The target is an NAD-binding protein from Acetobacteraceae, or possibly one domain of it, with the sequence: MEQDPVQANLAKLSLNFMIYSTIEQMAEVFALNEKAGTDPHKIFEIMTGSFYNAPVHKNYGKLMVDHEYDHPGAPVTLGLKDMEMFLKAGGEHAVPLPYASVVRDRLLSAISAGDAGRDFVVLLERARQDSGLK

The site combines several helical segments with adjoining loops. The binder is an antibody Fv, whose starting sequence is: VH: EVQLVESGGGLVQPGGSLRLSCAASGFTDDQFYIHWVRQAPGKGLEWVAYILWFDGGTSYADSVKGRFTISADTSKNTAYLQMNSLRAEDTAVYYCARNGDFIIGLGYNSLPYWGQGTLVTVSS VL: DIQMTQSPSSLSASVGDRVTITCRASQSVDLFFAWYQQKPGKAPKLLIYSGTNLQSGVPSRFSGSRSGTDFTLTISSLQPEDFATYYCQQLGRRGRLTFGQGTKVEIK

Co-folded model of the target and the binder:
Amino acid sequence: MEQDPVQANLAKLSLNFMIYSTIEQMAEVFALNEKAGTDPHKIFEIMTGSFYNAPVHKNYGKLMVDHEYDHPGAPVTLGLKDMEMFLKAGGEHAVPLPYASVVRDRLLSAISAGDAGRDFVVLLERARQDSGLK
Amino acid sequence: EVQLVESGGGLVQPGGSLRLSCAASGFTDDQFYIHWVRQAPGKGLEWVAYILWFDGGTSYADSVKGRFTISADTSKNTAYLQMNSLRAEDTAVYYCARNGDFIIGLGYNSLPYWGQGTLVTVSS
Amino acid sequence: DIQMTQSPSSLSASVGDRVTITCRASQSVDLFFAWYQQKPGKAPKLLIYSGTNLQSGVPSRFSGSRSGTDFTLTISSLQPEDFATYYCQQLGRRGRLTFGQGTKVEIK
Repeated sequence: MEQDPVQANLAKLSLNFMIYSTIEQMAEVFALNEKAGTDPHKIFEIMTGSFYNAPVHKNYGKLMVDHEYDHPGAPVTLGLKDMEMFLKAGGEHAVPLPYASVVRDRLLSAISAGDAGRDFVVLLERARQDSGLK
Repeated sequence: EVQLVESGGGLVQPGGSLRLSCAASGFTDDQFYIHWVRQAPGKGLEWVAYILWFDGGTSYADSVKGRFTISADTSKNTAYLQMNSLRAEDTAVYYCARNGDFIIGLGYNSLPYWGQGTLVTVSS
Repeated sequence: DIQMTQSPSSLSASVGDRVTITCRASQSVDLFFAWYQQKPGKAPKLLIYSGTNLQSGVPSRFSGSRSGTDFTLTISSLQPEDFATYYCQQLGRRGRLTFGQGTKVEIK
């Protein structure tokens, strides 16, 4: 990496934020459709068979609909640290990051639910439980 | 550049103990795992354990659980593998390895950085 | 635990040959799949991560693919430096890694 270390670290935080926010977005979609009576696996197939077929959608979406929370690529605690550092960078540069604030709170909710060491795809359980799904 | 150097290998009797060290350098954050992977002479690779540098979280292979303990001293940038109740089947070259550090979802699944290995021989 | 069945255990090939190595996983979790090359007396070298992504510095003759539970490493035109042992690897439950048994690629 030939970049300034500060710029390289911020790029890493930015990409990880995009990953976490995509996972939260999918969690809300899966929970809504499940509550409305549609099997989330069907939503996943529609999603990845069309416009949403990047590696983040295909791989994390699959883990989510299969409830594979114990195959961690990264624990929730690491995601929370990333969001706190990303929000700090936003403050230092006077760049508002409201969506990052939402994602941080979702990760905090997962920690409060006792899922600190599970993969951040466990955010689906936060969306399901918030929606009264069992 | 990430560099990993193992040390502490040697000859030990069955039932004995040994501590391996993995001196790490060239990283700029704590968002990575250090793994131990071993390879018995003429055999394949076997994952042993990891530690998450950030919070000290650990995991162990079933074959070593209860006998081996992985730890880290962040002030010395060194991970340790404490091996107790050693058996002949623990004879192997022990490597430390580290995952990539740029994209969490893609970087935790593979080991681009490896040390040179240290030989542990368990023999009477 | 995820079981990994790697085949073949060894093969003989000539420079220029197309070589294919297959690894079958007992569970289908491809995000966490990788391929390594190891030469005698050396540490393993990462070739492919996340099933299909070429690691930086690895020649483009190496590729990874997946069909169902079968993961495949392909060397499109074998070179003298490619004679080595190859391992597949998958991340399992609680972050545990599992390696295949290895495939030794030998000069014919």

Numbering runs sequentially along each chain. Initially, the heavy chain faces target Lys12 and the stretch from Gly73 to Asp82, while the light chain meets target Asn59 to Pro72. All structures and outcomes here are computed rather than measured. Each candidate is made from, and compared with, the best design so far, called the parent.

## Candidate 1

Heavy-chain D30I + Y33N changes CDR-H1, where Asp30 forms a salt bridge with target Lys81 and Tyr33 grazes target Gly73 to Pro75. Applied to the parent, the pair strongly disfavors predicted binding. No reliable pose emerges. The lost charge pairing may contribute, but neither substitution is isolated.

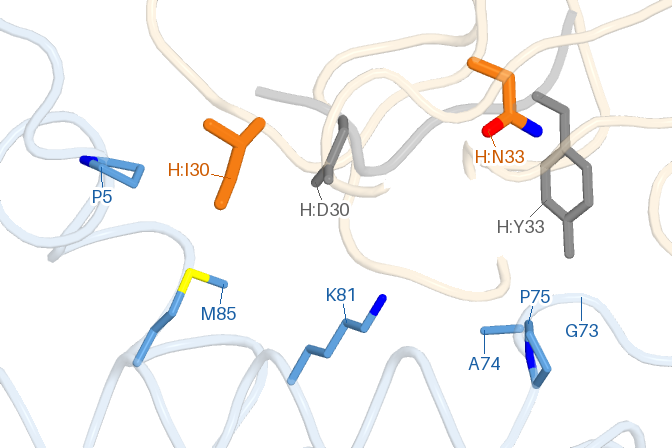
Heavy-chain D30I + Y33N near target Gly73, Pro75 and Lys81, with old side chains gray, new ones orange and target residues blue. Dashes in these pictures mark polar contacts in a single prediction; the discussion ignores those that don't recur across predictions.

## Candidate 2

Heavy-chain I104T + Y108I alters CDR-H3. Ile104 brushes target Asn16, while Tyr108 rests against target Gly73, Ala74 and Leu78. In this variant, the binder's modelled hold is weaker. Its placement is uncertain, though isoleucine plausibly covers the target loop less well than a flat ring.

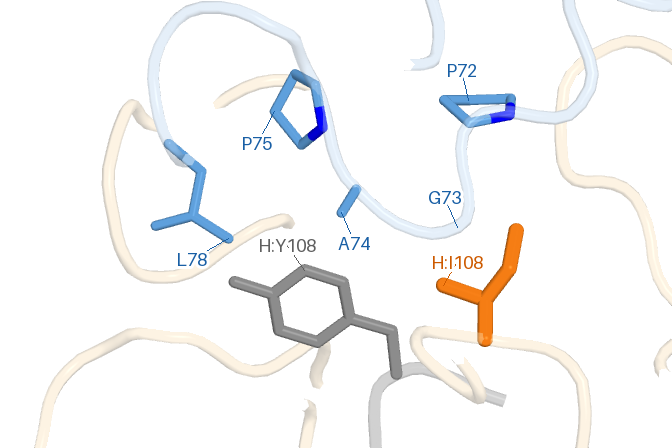
Heavy-chain Y108I beside target Gly73, Ala74 and Leu78.

## Candidate 3

Light-chain L31E replaces a CDR-L1 leucine that lies against target Asn59 and Tyr60 and makes a backbone hydrogen bond to Asn59. With L31E in place, the binder is predicted to underperform the parent. Glutamate keeps the Asn59 contacts but loses Tyr60. Light-chain Phe32 now meets both residues, while heavy-chain Tyr108 leaves target Leu78. A carboxylate probably suits this partly aromatic patch poorly because it is costly to strip of water.

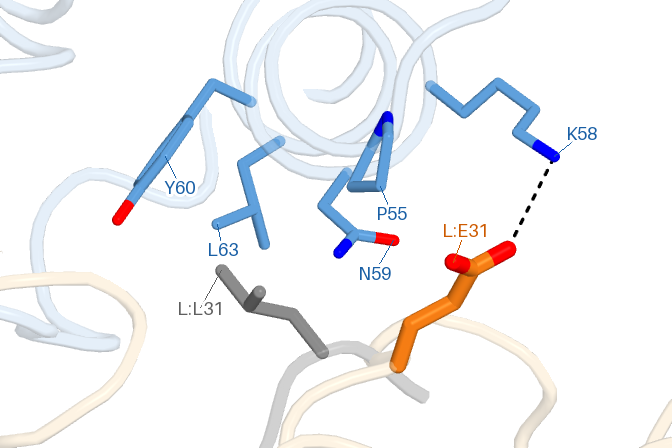
Light-chain L31E beside target Asn59, Tyr60 and Leu63.

## Candidate 4

Light-chain G95H adds a side chain in CDR-L3, where glycine only skirts target Asp70 and Pro72. Calculations indicate that it is roughly neutral toward complex formation, and it is not retained. Histidine makes only glancing contact with target Asp70 to Pro72, suggesting room for a ring but little to gain.

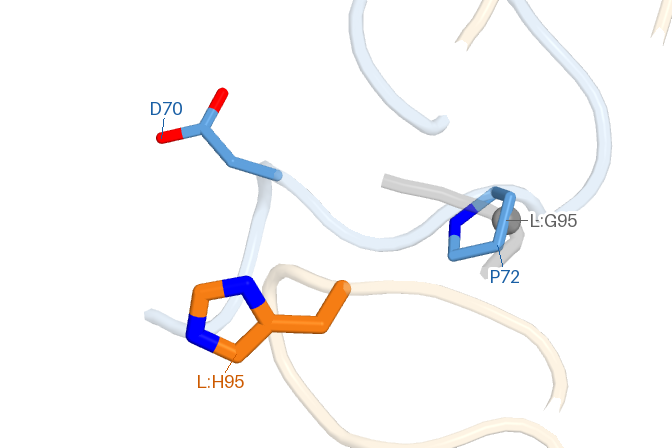
Light-chain G95H near target Asp70 and Pro72, with the parent laid onto the new pose.

## Candidate 5

Heavy-chain N109D puts a charge on a CDR-H3 residue in slight contact with target Gly73. In this binder, it reduces predicted binding. Aspartate finds no stable partner and the pose shifts. Contacts form with target Ile19, Pro55 and Asn59, but heavy-chain Asp55 and Tyr108 lose target Thr77 and Leu78, respectively, and light-chain Leu31 loses target Tyr60. Unlike asparagine's amide, a carboxylate cannot donate a hydrogen bond, which may make it a poor neighbor for the loop backbone.

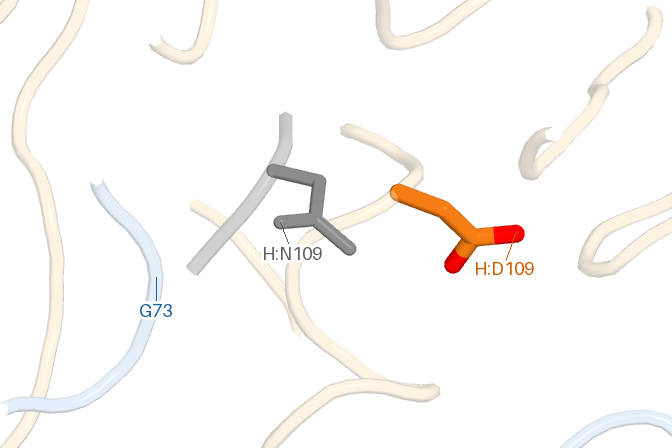
Heavy-chain N109D near target Gly73.

## Candidate 6

Heavy-chain D101W + light-chain L31S replaces a CDR-H3 aspartate grazing target Lys12 and the leucine against target Asn59 and Tyr60. Applied to the parent, the combination greatly disfavors computed binding. No dependable pose is available to explain this. Serine offers less nonpolar surface and tryptophan may crowd the interface, so either could be responsible.

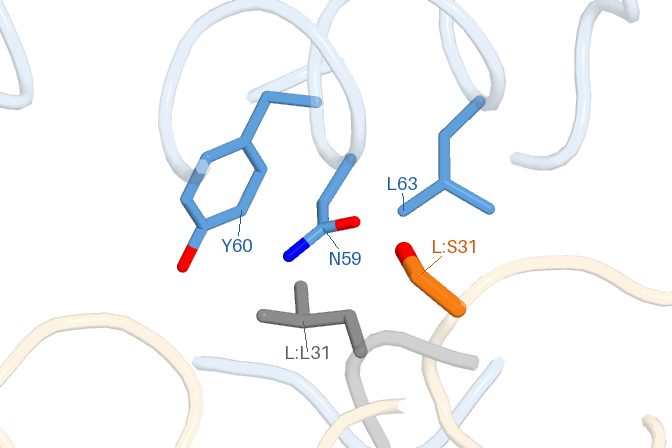
Light-chain L31S with target Asn59, Tyr60 and Leu63.

## Candidate 7

Heavy-chain L52Y + light-chain L31P changes the CDR-H2 leucine resting on target Pro75 and, again, the leucine at target Asn59 and Tyr60. In this variant, the predicted hold is much weaker. The geometry is unresolved. Proline restricts the backbone and lacks an amide hydrogen, which could disrupt the bond to Asn59, while tyrosine may be too large beside Pro75.

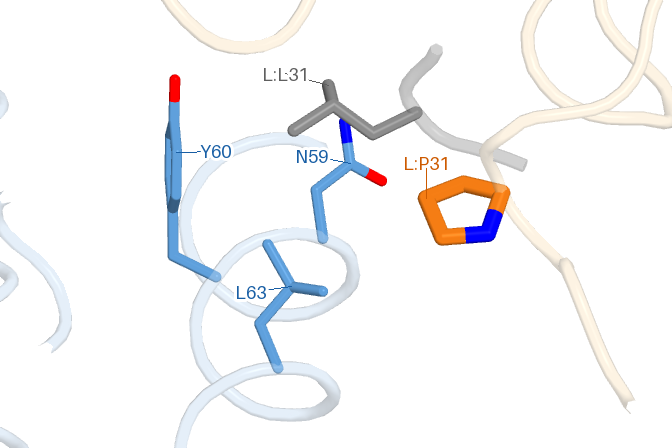
Light-chain L31P with target Asn59, Tyr60 and Leu63.

## Candidate 8

Heavy-chain D30S + light-chain G95E replaces the salt-bridge partner of target Lys81 and the glycine near target Asp70 and Pro72. With both in place, the binder is expected to fall far short of the parent. It cannot be placed reliably. Losing the salt bridge, as in candidate 1, and bringing a negative charge toward Asp70 are both plausible costs.

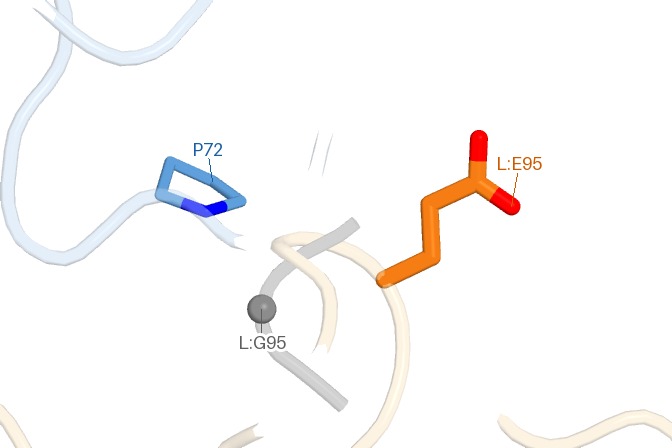
Light-chain G95E near target Pro72, with the variant laid onto the parent's pose.

## Candidate 9

Light-chain V29I enlarges a CDR-L1 residue that just reaches target Leu63. Calculations indicate little effect on complex formation, and the parent stays. Isoleucine brushes target Asn59 instead, apparently exchanging one marginal contact for another.

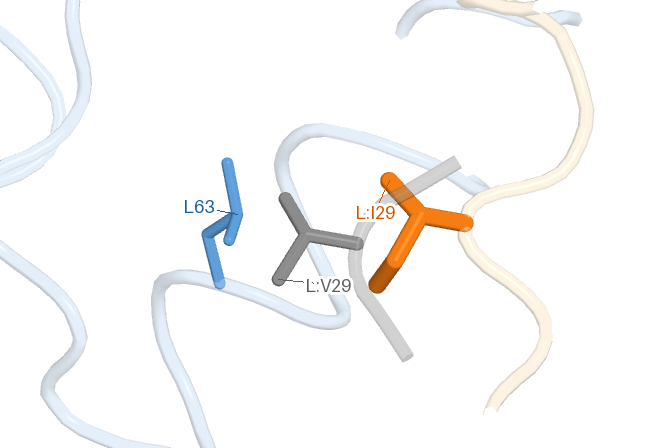
Light-chain V29I near target Leu63.

## Candidate 10

Heavy-chain F54D + light-chain F32A removes two aromatic rings. Phe54, in CDR-H2, covers target Thr77, Leu78 and Lys81, and Phe32, in CDR-L1, meets target Leu63 and His71. In this binder, the pair sharply reduces predicted binding. No trustworthy pose results. Lost nonpolar packing is the likely cause, although each ring's share is unknown.

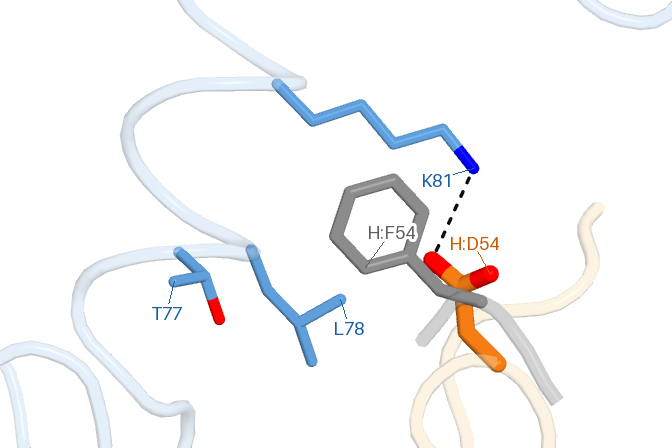
Heavy-chain F54D beside target Thr77, Leu78 and Lys81.

## Candidate 11

Heavy-chain F102R replaces a CDR-H3 phenylalanine that only skims target Lys12 and Asn16. Applied to the parent, it favors predicted binding and is carried forward. Arginine hydrogen-bonds to target Asn9, lies against Leu13 and makes a backbone hydrogen bond to Asn16. Elsewhere, light-chain Ile2 gains contact with target His71, and heavy-chain Tyr108 loses target Gly73. A long, flexible side chain with a polar tip seems to suit this largely polar helix face better than a rigid ring.

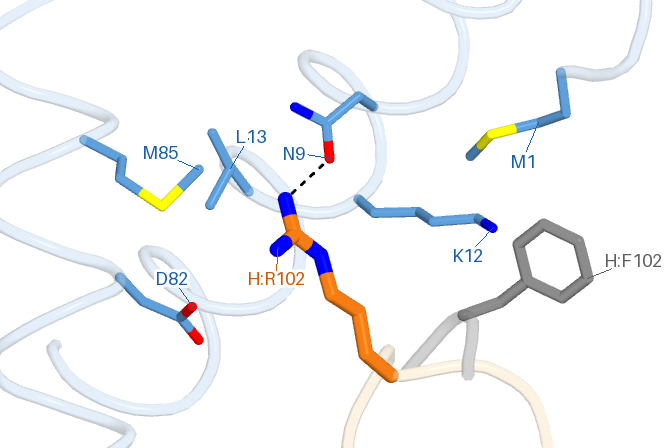
Heavy-chain F102R among target Asn9, Lys12 and Leu13.

## Candidate 12

Light-chain Q27L + R93T replaces a CDR-L1 glutamine hydrogen-bonded to target His71 and a CDR-L3 arginine salt-bridged to target Glu68. In this variant, the modelled hold is stronger, and it becomes the parent. Leu27 settles against Glu68 and His71, and Thr93 also meets His71. Light-chain Ile2 leaves that histidine, while heavy-chain Gln31 and Ile104 lose packing with target Lys81 and Ala74, respectively. Close packing may be worth more here than polar bonds that compete with water, but neither substitution can be credited alone.

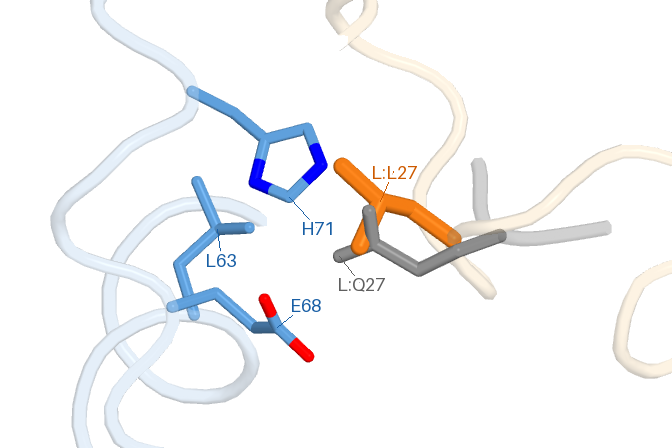
Light-chain Q27L beside target Leu63, Glu68 and His71.

## Candidate 13

Light-chain R94G removes the side chain of a CDR-L3 residue whose backbone hydrogen-bonds to that of target Asp70. With R94G in place, the binder is predicted to roughly match the parent, which is kept. The bond survives, although light-chain Thr93 loses its packing with target His71. Position 94 thus appears to contribute mainly through its backbone.

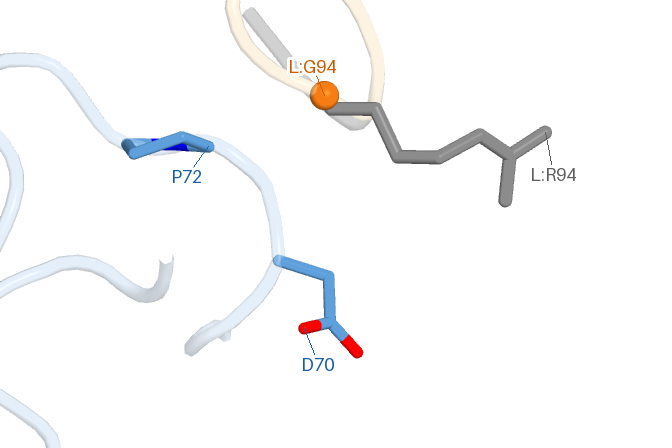
Light-chain R94G near target Asp70 and Pro72.

## Candidate 14

Light-chain T93N exchanges the threonine lying against target His71 for a more polar residue. Calculations indicate that it is about neutral toward complex formation, and it is not adopted. Asparagine only grazes target Asp70 and His71, while heavy-chain Asp101 gains a salt bridge with target Lys12. Either the threonine contact matters little or the new bridge offsets its loss.

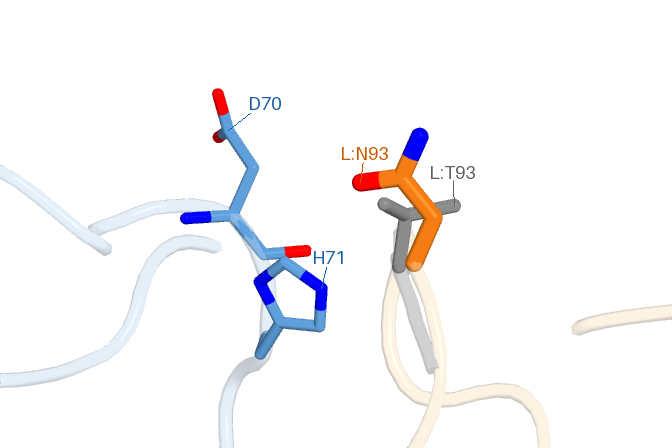
Light-chain T93N beside target Asp70 and His71.

## Candidate 15

Light-chain S28R + T93N repeats that exchange at target His71 and also replaces a CDR-L1 serine brushing target Lys62. In this binder, the pair reduces computed binding. Both new residues make only faint contact. Since T93N alone is neutral, S28R or the combination is implicated. The contacts do not show why, though repulsion between arginine and Lys62 is possible.

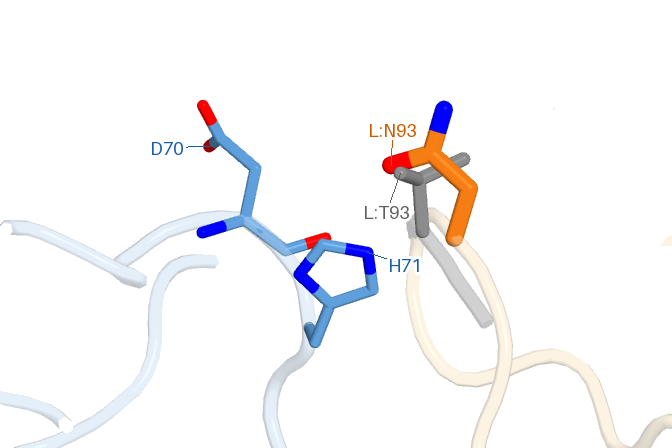
Light-chain T93N with target Asp70 and His71.

## Candidate 16

Heavy-chain F54V + light-chain L27Q shrinks the residue covering target Thr77, Leu78 and Lys81 and reverts the leucine against target Glu68 and His71. Applied to the parent, the pair strongly disfavors predicted binding. Valine scarcely reaches Lys81, and glutamine has no lasting contact. Heavy-chain Asp30 loses its salt bridge and light-chain Leu31 its backbone hydrogen bond, although heavy-chain Asp55 gains a bond to Thr77. Reduced packing in both chains may loosen the wider interface.

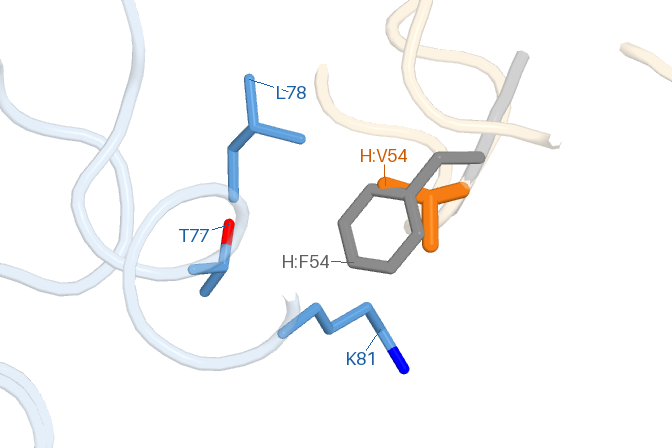
Heavy-chain F54V beside target Thr77, Leu78 and Lys81.

## Candidate 17

Light-chain F32N + G92M replaces the ring now resting on target Leu63 and Gly73 and a CDR-L3 glycine skirting target Asp70 and His71. In this variant, the predicted hold is far weaker. Without a credible pose, loss of aromatic packing cannot be separated from possible crowding by methionine.

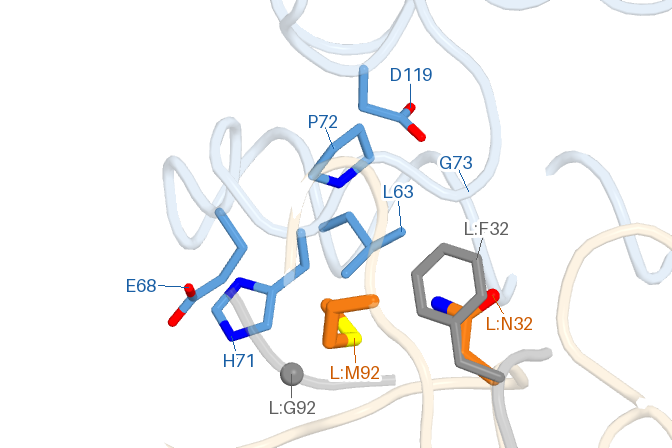
Light-chain F32N + G92M near target Leu63, His71 and Gly73, with the variant laid onto the parent's pose.

## The resulting design

The best design is candidate 12, carrying heavy-chain F102R and light-chain Q27L + R93T: VH: EVQLVESGGGLVQPGGSLRLSCAASGFTDDQFYIHWVRQAPGKGLEWVAYILWFDGGTSYADSVKGRFTISADTSKNTAYLQMNSLRAEDTAVYYCARNGDRIIGLGYNSLPYWGQGTLVTVSS VL: DIQMTQSPSSLSASVGDRVTITCRASLSVDLFFAWYQQKPGKAPKLLIYSGTNLQSGVPSRFSGSRSGTDFTLTISSLQPEDFATYYCQQLGTRGRLTFGQGTKVEIK

Its predicted binding is far better than that of the starting design, and its interface is modelled with moderate confidence. In this final model, heavy-chain Arg102 lies against target Lys12, so the hydrogen bonds seen in candidate 11 remain tentative.

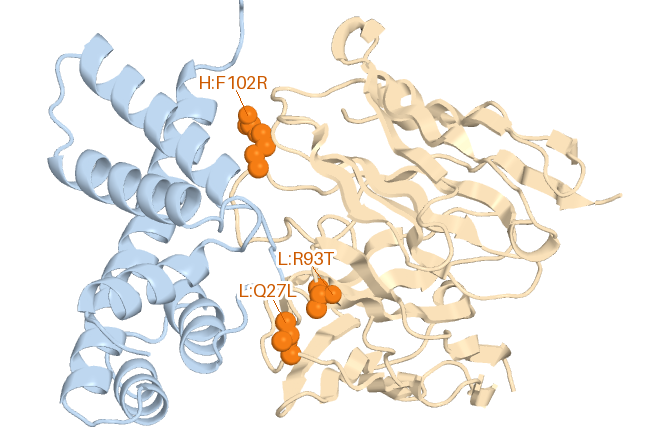
The final complex, with the target pale blue, the binder pale orange and side chains that differ from the start as orange spheres.

The predictions favor nonpolar packing supported by well-placed polar groups. In the heavy chain, aromatic Phe54 and Tyr108 cover target Leu78, Leu52 meets target Pro75, and Ile103 and Ile104 reach target Leu15 and Phe120, respectively. Around them, acidic Asp29 and Asp30 pair with target Lys12 and Lys81, and Gln31 hydrogen-bonds to target Lys12 and Asp82. Single substitutions support arginine over phenylalanine at heavy-chain 102, and a neutral amide over an acid at heavy-chain 109, which in the final model bonds to the backbone of target Gly73.

In the light chain, the favored arrangement places Leu31 against target Asn59 and Tyr60, Phe32 against target Leu63, and Leu27 with Thr93 around target His71. Light-chain positions 29, 93, 94 and 95 each tolerate the single substitution tested.

The predictions argue against acidic residues at light-chain 31 or heavy-chain 109. Less directly, because the evidence comes from paired substitutions, they also discourage removing the interface's aromatic rings at heavy-chain 54 and 108 or light-chain 32, neutralizing heavy-chain Asp30, and placing arginine beside target Lys62.